The target was a FAS1 domain-containing protein from Brassicaceae, of which the chain shown may be a single domain. Its binding site combined a helical surface with neighboring strands and loops. The binder was a nanobody (VHH) of 121 residues.

Target sequence: MISGDSFEDWSEAFLTTNDEVNGLSLTSTLFLPKTSVAGINATSRLVASYHIVPQCLNFSDISLMQPLSRLPTLLNGNSIVITNNSASDFTLDGVLISEPDLFVSPSIVIHRIASPFNFSHYGGDCRKCP

Starting nanobody: QVQLQESGGGVVGPGGSLRLACAFSGRTDSIKMLAWFRQTPGEERDFVAAITWRYGLTSYGDFVEGRFTITRDNAKNTVNLQMNFLKPEDTADYYCAASLEYFPRREYDYWGQGTQVTVSS

A model of the two together, with the target as the first chain:
């Protein structure tokens, strides 16, 4: 679906996952895909949770991280991996951050990414958890 | 079509306060973001503050340094900018803007006519 505003789709899933966005304090980073994910419903809560890191990280914070570093997500047991930290081609889970620092505030930071993350391919940091 | 009307500009001494208001009308159900920009003659518009209409998330330009607060009143279709501790460099025309898309950076769809703020010593 190309014509939809992806933020509304993601914010609905985010709100049903964490009921604090509208008027409550939430310190998080959202990695927002350029396009909506088709069928964003109950399954999208898992997908949406994987796109949210429970701390505010602007691009300068992320850019200091080494390749293969991981960012824990709201999807328990799953983290995003830094796959390339080049200034011109910064990727997470192989996905480009196309518009870093799209929205920066004390409670939420939003970066646009080229396509949705695939946690079934990249997630699962719990294989090495204690 | 969306129309935006700013009010509340005026002349104030350094360290003073002003409250700007922006009323919008027309097809308002599609507005996603509202913002304030400012401009001095011959310069590009500077981003002052933005708010997501539905969610109330706010962002500010670096020069604001905690002095300004953007708020919204969904019932009255208004957005306000409380400006405190005003400095001479805050002198500018202040514009309200509205976007039909989230996070447009500087490419807002609708603009008001502006209201003049003058901070004089």
């Amino acid at each position: 679906m190309i014509s939809g505003d992806s933020f509304e789709d993601w914010s609905e899933a985010f709100l049903t996952t964490n009921d604090e966005v509208n008027g409550l304090s939430l310190t998080s980073t959202l990695f927002l895909p350029k396009t909506s994910v088709a069928g964003i419903n109950a399954t999208s809560r898992l997908v949406a949770s994987y796109h949210i890191v429970p701390q505010c990280l602007n691009f300068s914070d992320i850019s200091l991280m080494q390749p293969l570093s991981r960012l824990p997500t709201l999807l328990n047991g799953n983290s995003i991996v830094i796959t390339n930290n080049s200034a011109s081609d910064f990727t997470l889970d192989g996905v480009l951050i196309s518009e870093p620092d799209l929205f920066v505030s004390p409670s939420i930071v939003i970066h646009r990414i080229a396509s949705p993350f695939n946690f079934s391919h990249y997630g699962g940091d719990c294989r090495k958890c204690p | 079509q969306v129309q935006l009307q700013e009010s509340g500009g005026g002349v104030v001494g350094p360290g003073g306060s002003l409250r700007l208001a922006c009323a919008f009308s027309g097809r308002t159900d599609s507005i996603k973001m509202l913002a304030w920009f400012r401009q001095t003659p011959g310069e590009e518009r500077d981003f002052v503050a933005a708010i997501t209409w539905r969610y109330g998330l706010t962002s500010y330009g670096d020069f604001v340094e905690g002095r300004f607060t953007i708020t919204r009143d969904n019932a009255k279709n208004t957005v306000n900018l409380q400006m405190n501790f005003l400095k001479p460099e805050d002198t500018a025309d202040y514009y309200c803007a509205a976007s039909l898309e989230y996070f447009p950076r500087r490419e807002y769809d609708y603009w008001g006519q502006g209201t003049q703020v003058t901070v004089s010593s």

Residues are numbered sequentially along each chain, without an antibody numbering scheme. All structures and effects on binding described here were computed, and none was measured.

In the starting model, the target's strand residue F103 lay against binder M33 in CDR1 and L57 and S59 in CDR2. The binder's own F103, in CDR3, sat among target F7, L32, L102, F103 and I110. Binder Y55 and Y102 rested on the helical surface, where binder K32 formed a salt bridge with target E8. Each candidate was made from, and compared with, the best design so far, called the reference.

## Candidate 1: Y102F

Y102F, in CDR3, scored about level with the starting design. The tyrosine had lain against target F7 and E8. Without its hydroxyl, the ring met target E8, S11 and L15 in a shifted pose. Binder K32 lost its salt bridge to target E8, and binder E101 came up against that like-charged residue. The new packing may have been offset by poorer electrostatics, and the substitution was not kept.

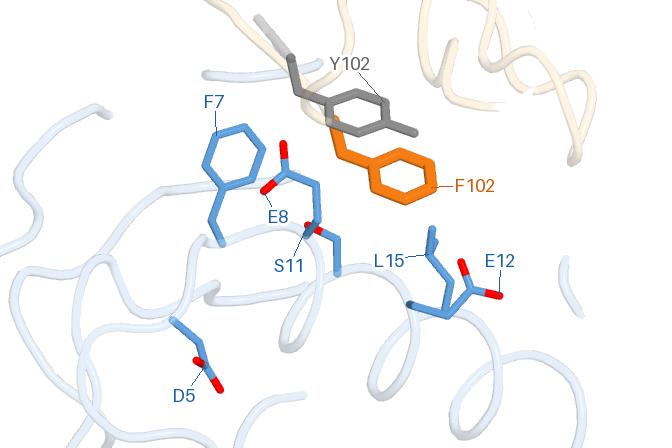
Y102F with target D5, F7, E8, S11, E12 and L15, showing the old side chain in gray, the new one in orange and the target's residues in blue. In every panel, a dashed line is a polar contact in that particular model; the description keeps to bonds found in a majority of the models.

## Candidate 2: T58A

The CDR2 substitution T58A was computed to be roughly neutral. Threonine had only grazed target F103 and S105, and alanine made no consistent contact, so there was apparently little to lose. The reference stayed the same.

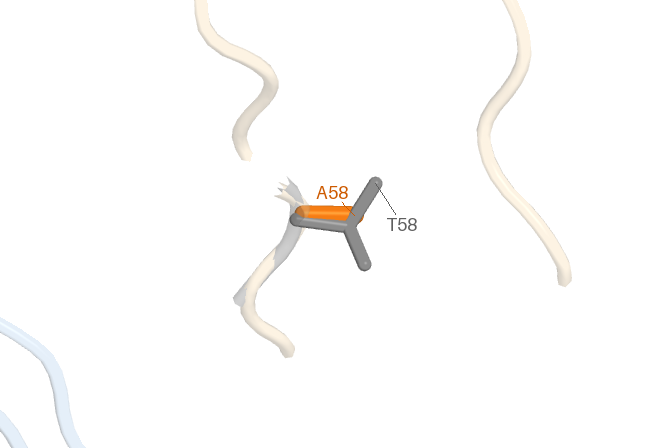
T58A, with the old binder laid onto the new pose and no target residue near enough to be drawn.

## Candidate 3: E101D

E101D, in CDR3, was predicted to weaken binding and was discarded. The glutamate had no lasting contact with the target, and the aspartate variant could not be placed reliably, so contacts did not explain the decline. Aspartate holds the same negative charge closer to the backbone, which might have disturbed the loop.

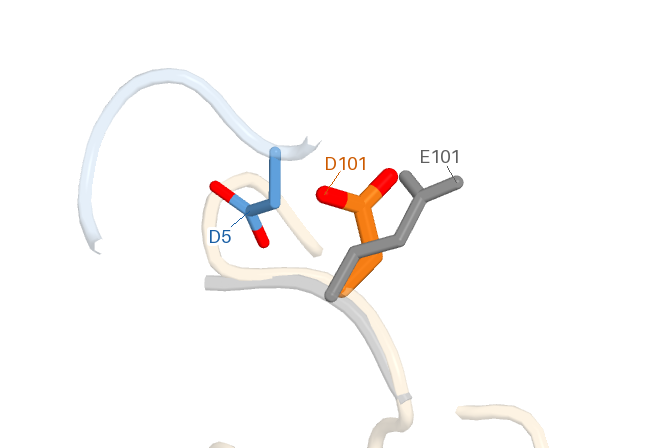
E101D near target D5, with the variant laid onto the earlier design's pose.

## Candidate 4: Y55N

With Y55N in CDR2, the design scored below the reference. Tyrosine had covered target F7, S11 and L15 and hydrogen-bonded to S11, whereas the variant had no well-defined binding mode. Asparagine can still form hydrogen bonds, but it probably lacked the reach and broad face needed to cover this partly nonpolar helical surface. Y55 was retained.

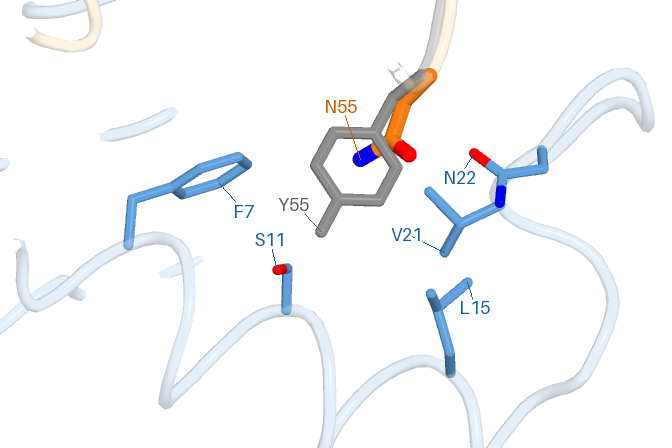
Y55N with target F7, S11, L15, V21 and N22, the variant overlaid on the earlier design's pose.

## Candidate 5: Y55G, L57V, Y102F and P104S

Combining Y55G and L57V in CDR2 with Y102F and P104S in CDR3 was computed to be unfavorable, and left the pose uncertain. Glycine removed the ring that had covered target F7, S11 and L15, while valine shortened the side chain against target F103 and I108. Binder P104 had no steady contact, though proline may have stiffened its loop. Y102F alone had been neutral, but the loss could not be pinned on any one substitution. None was adopted.

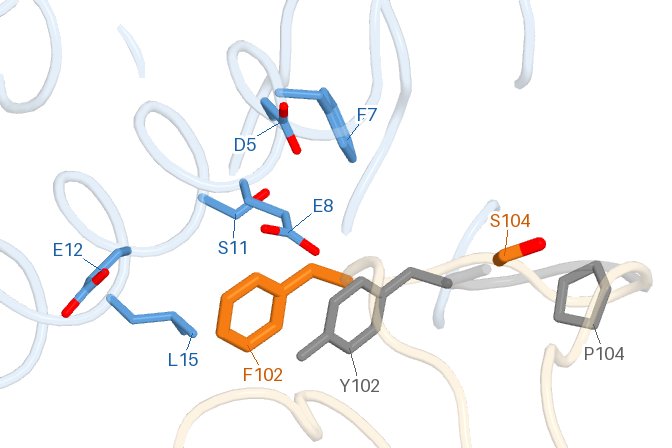
Y102F and P104S with target D5, F7, E8, S11, E12 and L15.

## Candidate 6: L57K

The CDR2 substitution L57K was predicted to weaken binding. Leucine had nestled against target F103 and I108, and with lysine no dependable complex emerged. A charged amine is costly to bury beside such hydrophobic side chains, which plausibly accounted for the result. The reference kept its leucine.

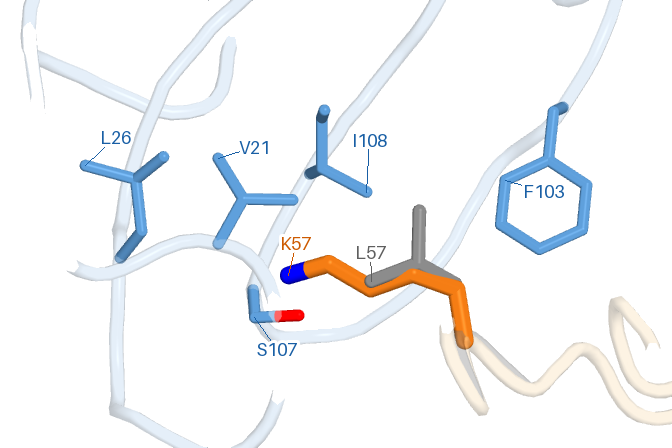
L57K with target V21, L26, F103, S107 and I108, the variant placed on the earlier design's pose.

## Candidate 7: T52L, T58A, E101R and Y102F

T52L and T58A in CDR2, together with E101R and Y102F in CDR3, scored above the reference. Binder L52 reached target F103, where threonine had made no steady contact, while A58 only skimmed target F103, V104 and S105. Binder R101 brushed target D5, bringing a positive charge toward an acidic region. Binder F102 kept the tyrosine's contacts with target F7 and E8 and added a backbone hydrogen bond to D5.

Since T58A and Y102F had each been neutral alone, the added hydrophobic contact and the charge reversal were plausible contributors, although neither was isolated. All four substitutions were carried forward in the new reference.

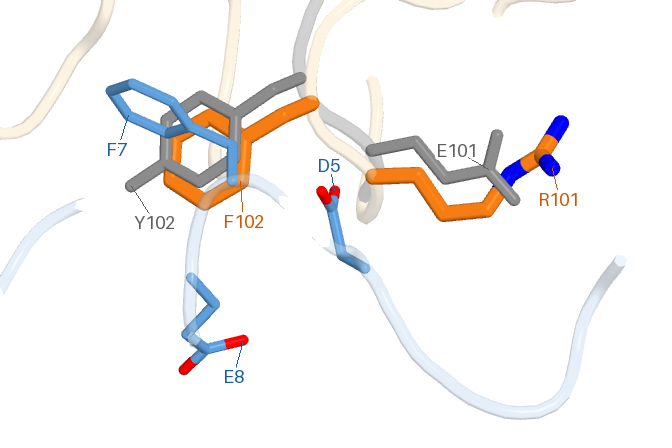
Y102F and E101R with target D5, F7 and E8.

## Candidate 8: S59I

S59I, in CDR2, was computed to be unfavorable and was dropped. Serine had fitted against target F103 and hydrogen-bonded to the backbone of target V104. The isoleucine variant did not settle into a reliable pose. Its branched side chain could not make that bond and may have been too bulky so close to the strand.

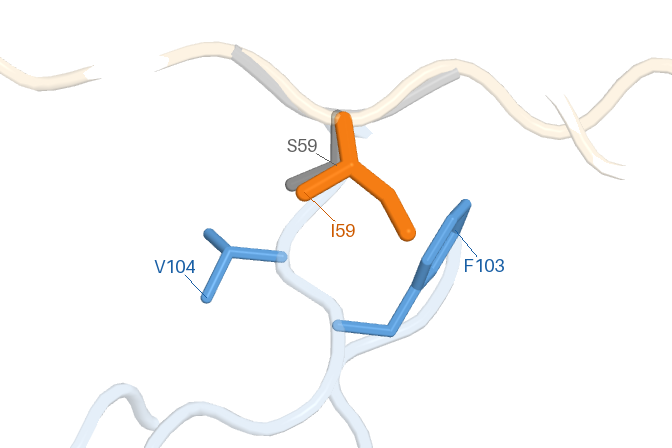
S59I with target F103 and V104, the variant superimposed on the earlier design's pose.

## Candidate 9: A58F

A58F left the predicted binding essentially unchanged. Like alanine, the ring at this CDR2 position made only glancing contact with target F103, V104 and S105, now extending to P106. The extra hydrophobic surface seemed to find no pocket to fill, and A58 remained.

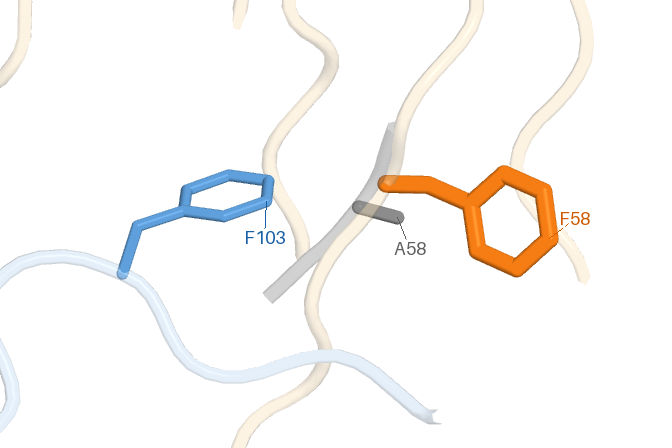
A58F with target F103.

## Candidate 10: S59A

The design carrying S59A in CDR2 scored on a par with the reference. Alanine preserved the contact with target F103 but gave up the hydrogen bond to the backbone of target V104. That bond thus appeared dispensable, suggesting that bulk had been the greater problem with isoleucine. The reference kept S59.

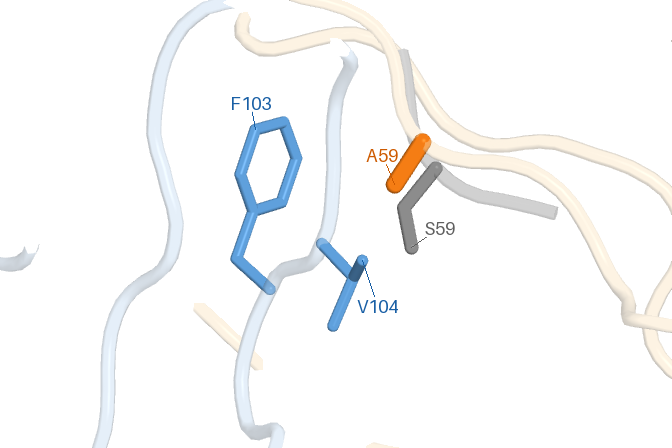
S59A with target F103 and V104.

## Candidate 11: M33V, L52F, A58R and F103L

M33V in CDR1, L52F and A58R in CDR2, and F103L in CDR3 together scored far below the reference, with no trustworthy pose. Binder M33 and L52 had both leaned on target F103; one was shortened and the other enlarged. Arginine added charge at the marginal position 58. Leucine replaced the binder ring lodged among target F7, L32, L102, F103 and I110. The hydrophobic center probably fitted less well, but the individual effects could not be separated. The set was rejected.

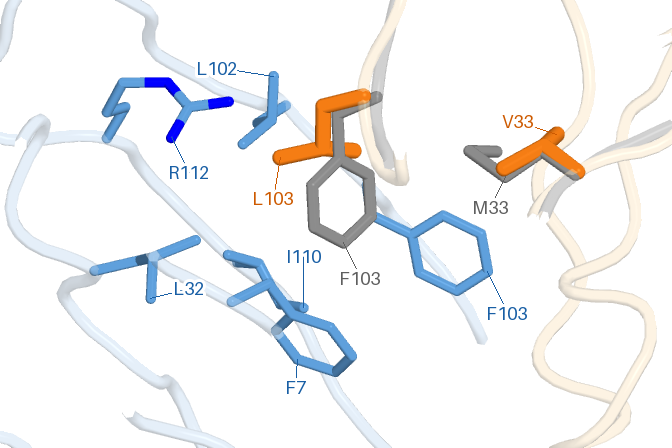
F103L and M33V with target F7, L32, L102, F103, I110 and R112, the variant laid onto the earlier design's pose.

## Candidate 12: S59W

Placing tryptophan in CDR2 through S59W was predicted to weaken binding. Serine's close approach to target F103 and the V104 backbone gave way to an ill-defined complex. With alanine tolerated and both larger residues disfavored, limited room was the simplest interpretation. S59 stayed.

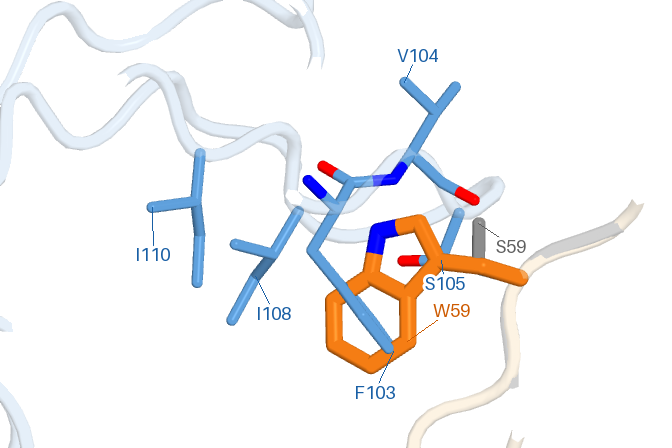
S59W with target F103, V104, S105, I108 and I110, the variant overlaid on the earlier design's pose.

## Candidate 13: M33L, L52R, Y55F and R105N

The combination of M33L in CDR1, L52R and Y55F in CDR2, and R105N in CDR3 was computed to be strongly unfavorable. In the reference, binder M33 and L52 touched target F103, Y55 lay against target F7, and R105 just reached target E99. The variant could not be positioned with confidence. Arginine at 52 put a charge where leucine had met an aromatic ring, a possible liability, but the accompanying changes in shape, hydroxyl and charge could also have mattered. None was retained.

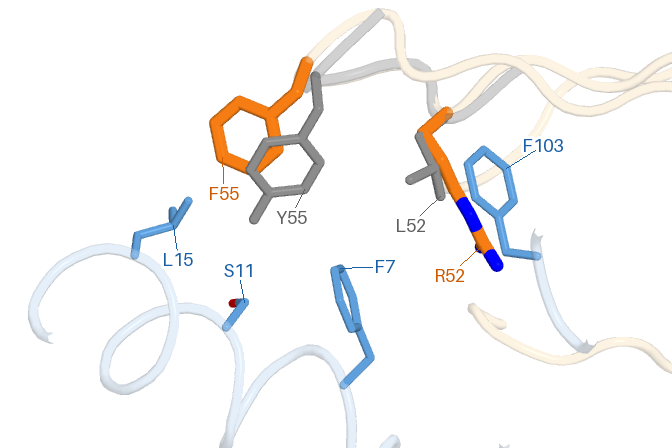
Y55F and L52R with target F7, S11, L15 and F103, the variant placed on the earlier design's pose.

## Candidate 14: Y55H, F102M, F103Y and R105T

Y55H in CDR2, with F102M, F103Y and R105T in CDR3, was predicted to weaken binding greatly and gave no reliable pose. The set altered the binder rings at 55 and 102, both of which had touched target F7, and removed the arginine near target E99. It also added a hydroxyl to binder F103, in the hydrophobic cluster that included target L32, L102 and I110. Burying that hydroxyl may have been costly, though it was not tested alone. The reference was unchanged.

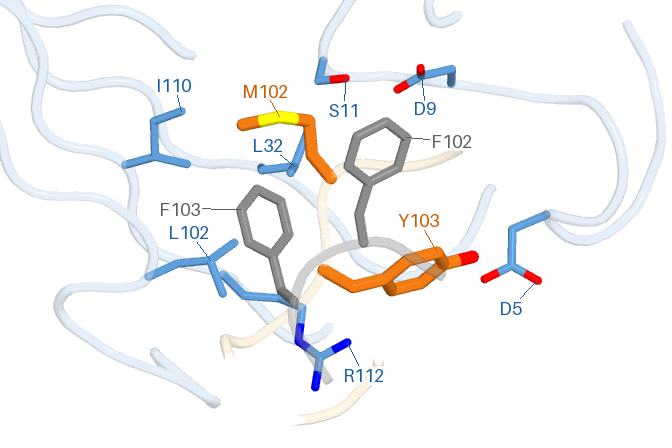
F103Y and F102M with target D5, D9, S11, L32, L102, I110 and R112.

## Candidate 15: F102H

F102H, in CDR3, was computed to be favorable and became the reference. Phenylalanine had touched target F7 and E8, with a backbone hydrogen bond to D5. Histidine stayed against F7 and hydrogen-bonded to D5, while binder L57 regained its contact with target I108. A compact ring with polar nitrogens seemed well suited to this boundary between aromatic and acidic residues.

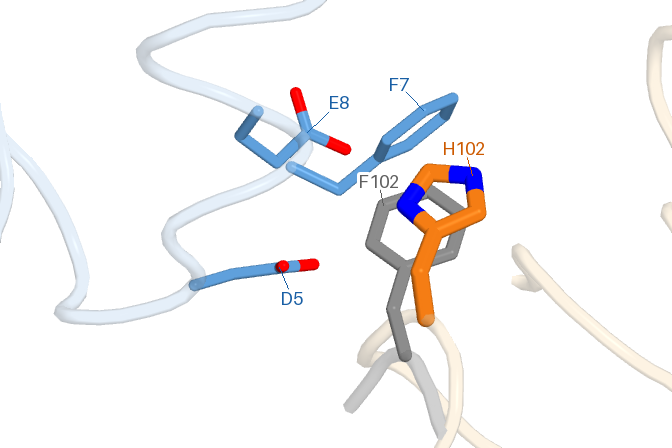
F102H with target D5, F7 and E8.

## Candidate 16: L57I

With L57I in CDR2, the design scored far above the reference. Isoleucine met the same target residues as leucine, F103 and I108, and the new contacts appeared elsewhere. Binder Y55 reached target D19, binder R101 formed a salt bridge with target D5, and binder H102 gained a backbone hydrogen bond to target E8.

Isoleucine keeps leucine's size and hydrophobicity but branches nearer the backbone. That shape may have seated the nanobody better across the site, although the local contacts alone did not explain so large a gain. This candidate became the reference.

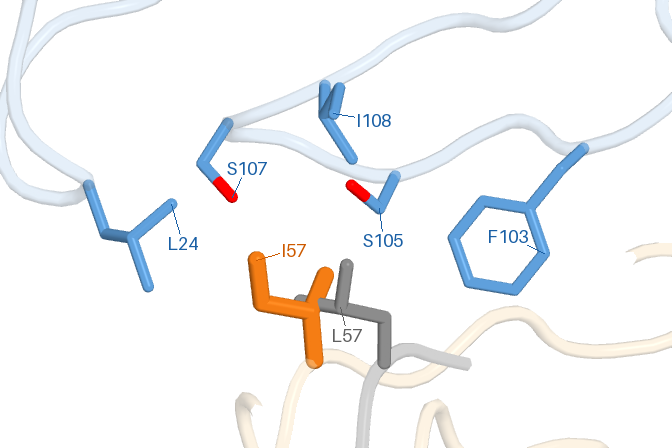
L57I with target L24, F103, S105, S107 and I108.

## Candidate 17: R54K

R54K, in CDR2, made no appreciable difference to predicted binding. Arginine had formed a salt bridge with target E12, whereas lysine held no steady contact. The bridge apparently contributed little, or the conserved positive charge was enough near this acidic surface. R54 was kept.

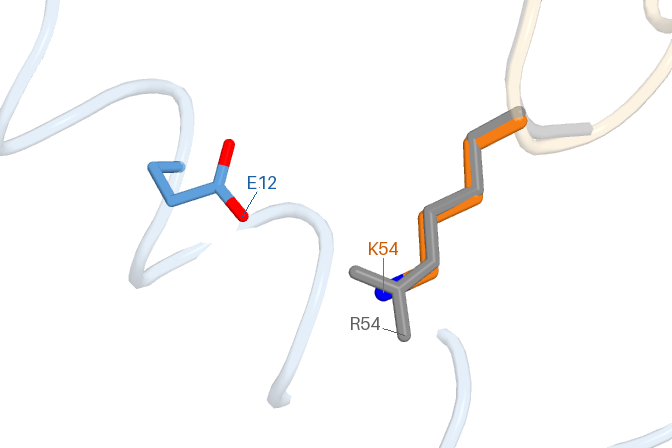
R54K with target E12.

## Candidate 18: Y55G

On its own, the CDR2 substitution Y55G was computed to be strongly unfavorable. Tyrosine by now lay against target L15, D19 and L24, and glycine kept none of these contacts. Binder R101 also lost its salt bridge to target D5. Binder R54 gained contact with target L15 and a salt bridge to D19, and binder H102 hydrogen-bonded to target S11, but these did not compensate. As with asparagine earlier, the result suggested a need for a broad side chain here. Y55 was retained.

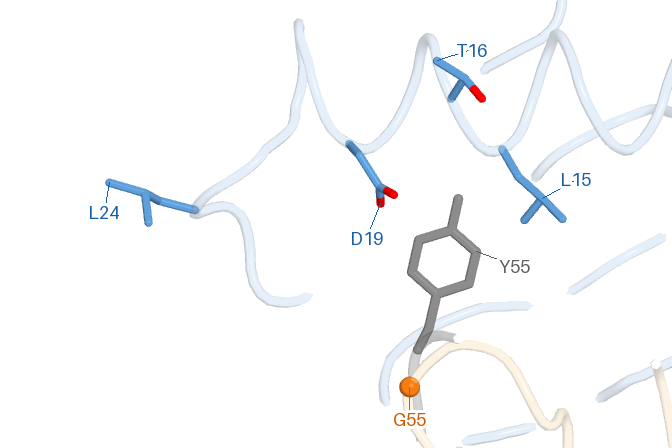
Y55G with target L15, T16, D19 and L24.

## The final design and the target's preferences

The best design overall was candidate 16, which carried T52L, L57I, T58A, E101R and Y102H relative to the start. It scored far above the starting nanobody, and its interface was modelled with confidence.

Final nanobody: QVQLQESGGGVVGPGGSLRLACAFSGRTDSIKMLAWFRQTPGEERDFVAAILWRYGIASYGDFVEGRFTITRDNAKNTVNLQMNFLKPEDTADYYCAASLRHFPRREYDYWGQGTQVTVSS

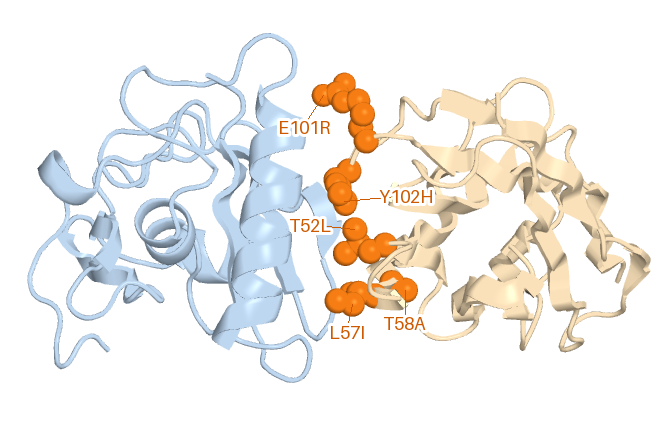
The whole final complex, with the target in pale blue, the binder in pale orange and the side chains that differ from the start as orange spheres.

The predictions favored a hydrophobic center built around target F103, which was contacted by binder M33, L52, I57, S59 and F103. Position 57 did best with isoleucine, and position 59 suited a small residue, serine or alanine. Binder F103 also reached target F7, L15, L32, L102 and I110. It looked worth preserving, although it was only ever replaced alongside other substitutions. On the helical side, the models preferred tyrosine at binder position 55, against target L15, D19 and L24, and histidine at 102, which finally touched target S11 and L15 and hydrogen-bonded to E8.

Around this center, the best model paired basic binder residues with the target's acids: K32 and R54 with E12, R101 with D5, and R105 with E99. Their separate contributions were less certain, and binder position 54 accepted lysine, while 58 tolerated both small and large side chains. The predictions argued against lysine at binder position 57, bulk at 59, aspartate at 101 and shrinking the ring at 55 to asparagine or glycine.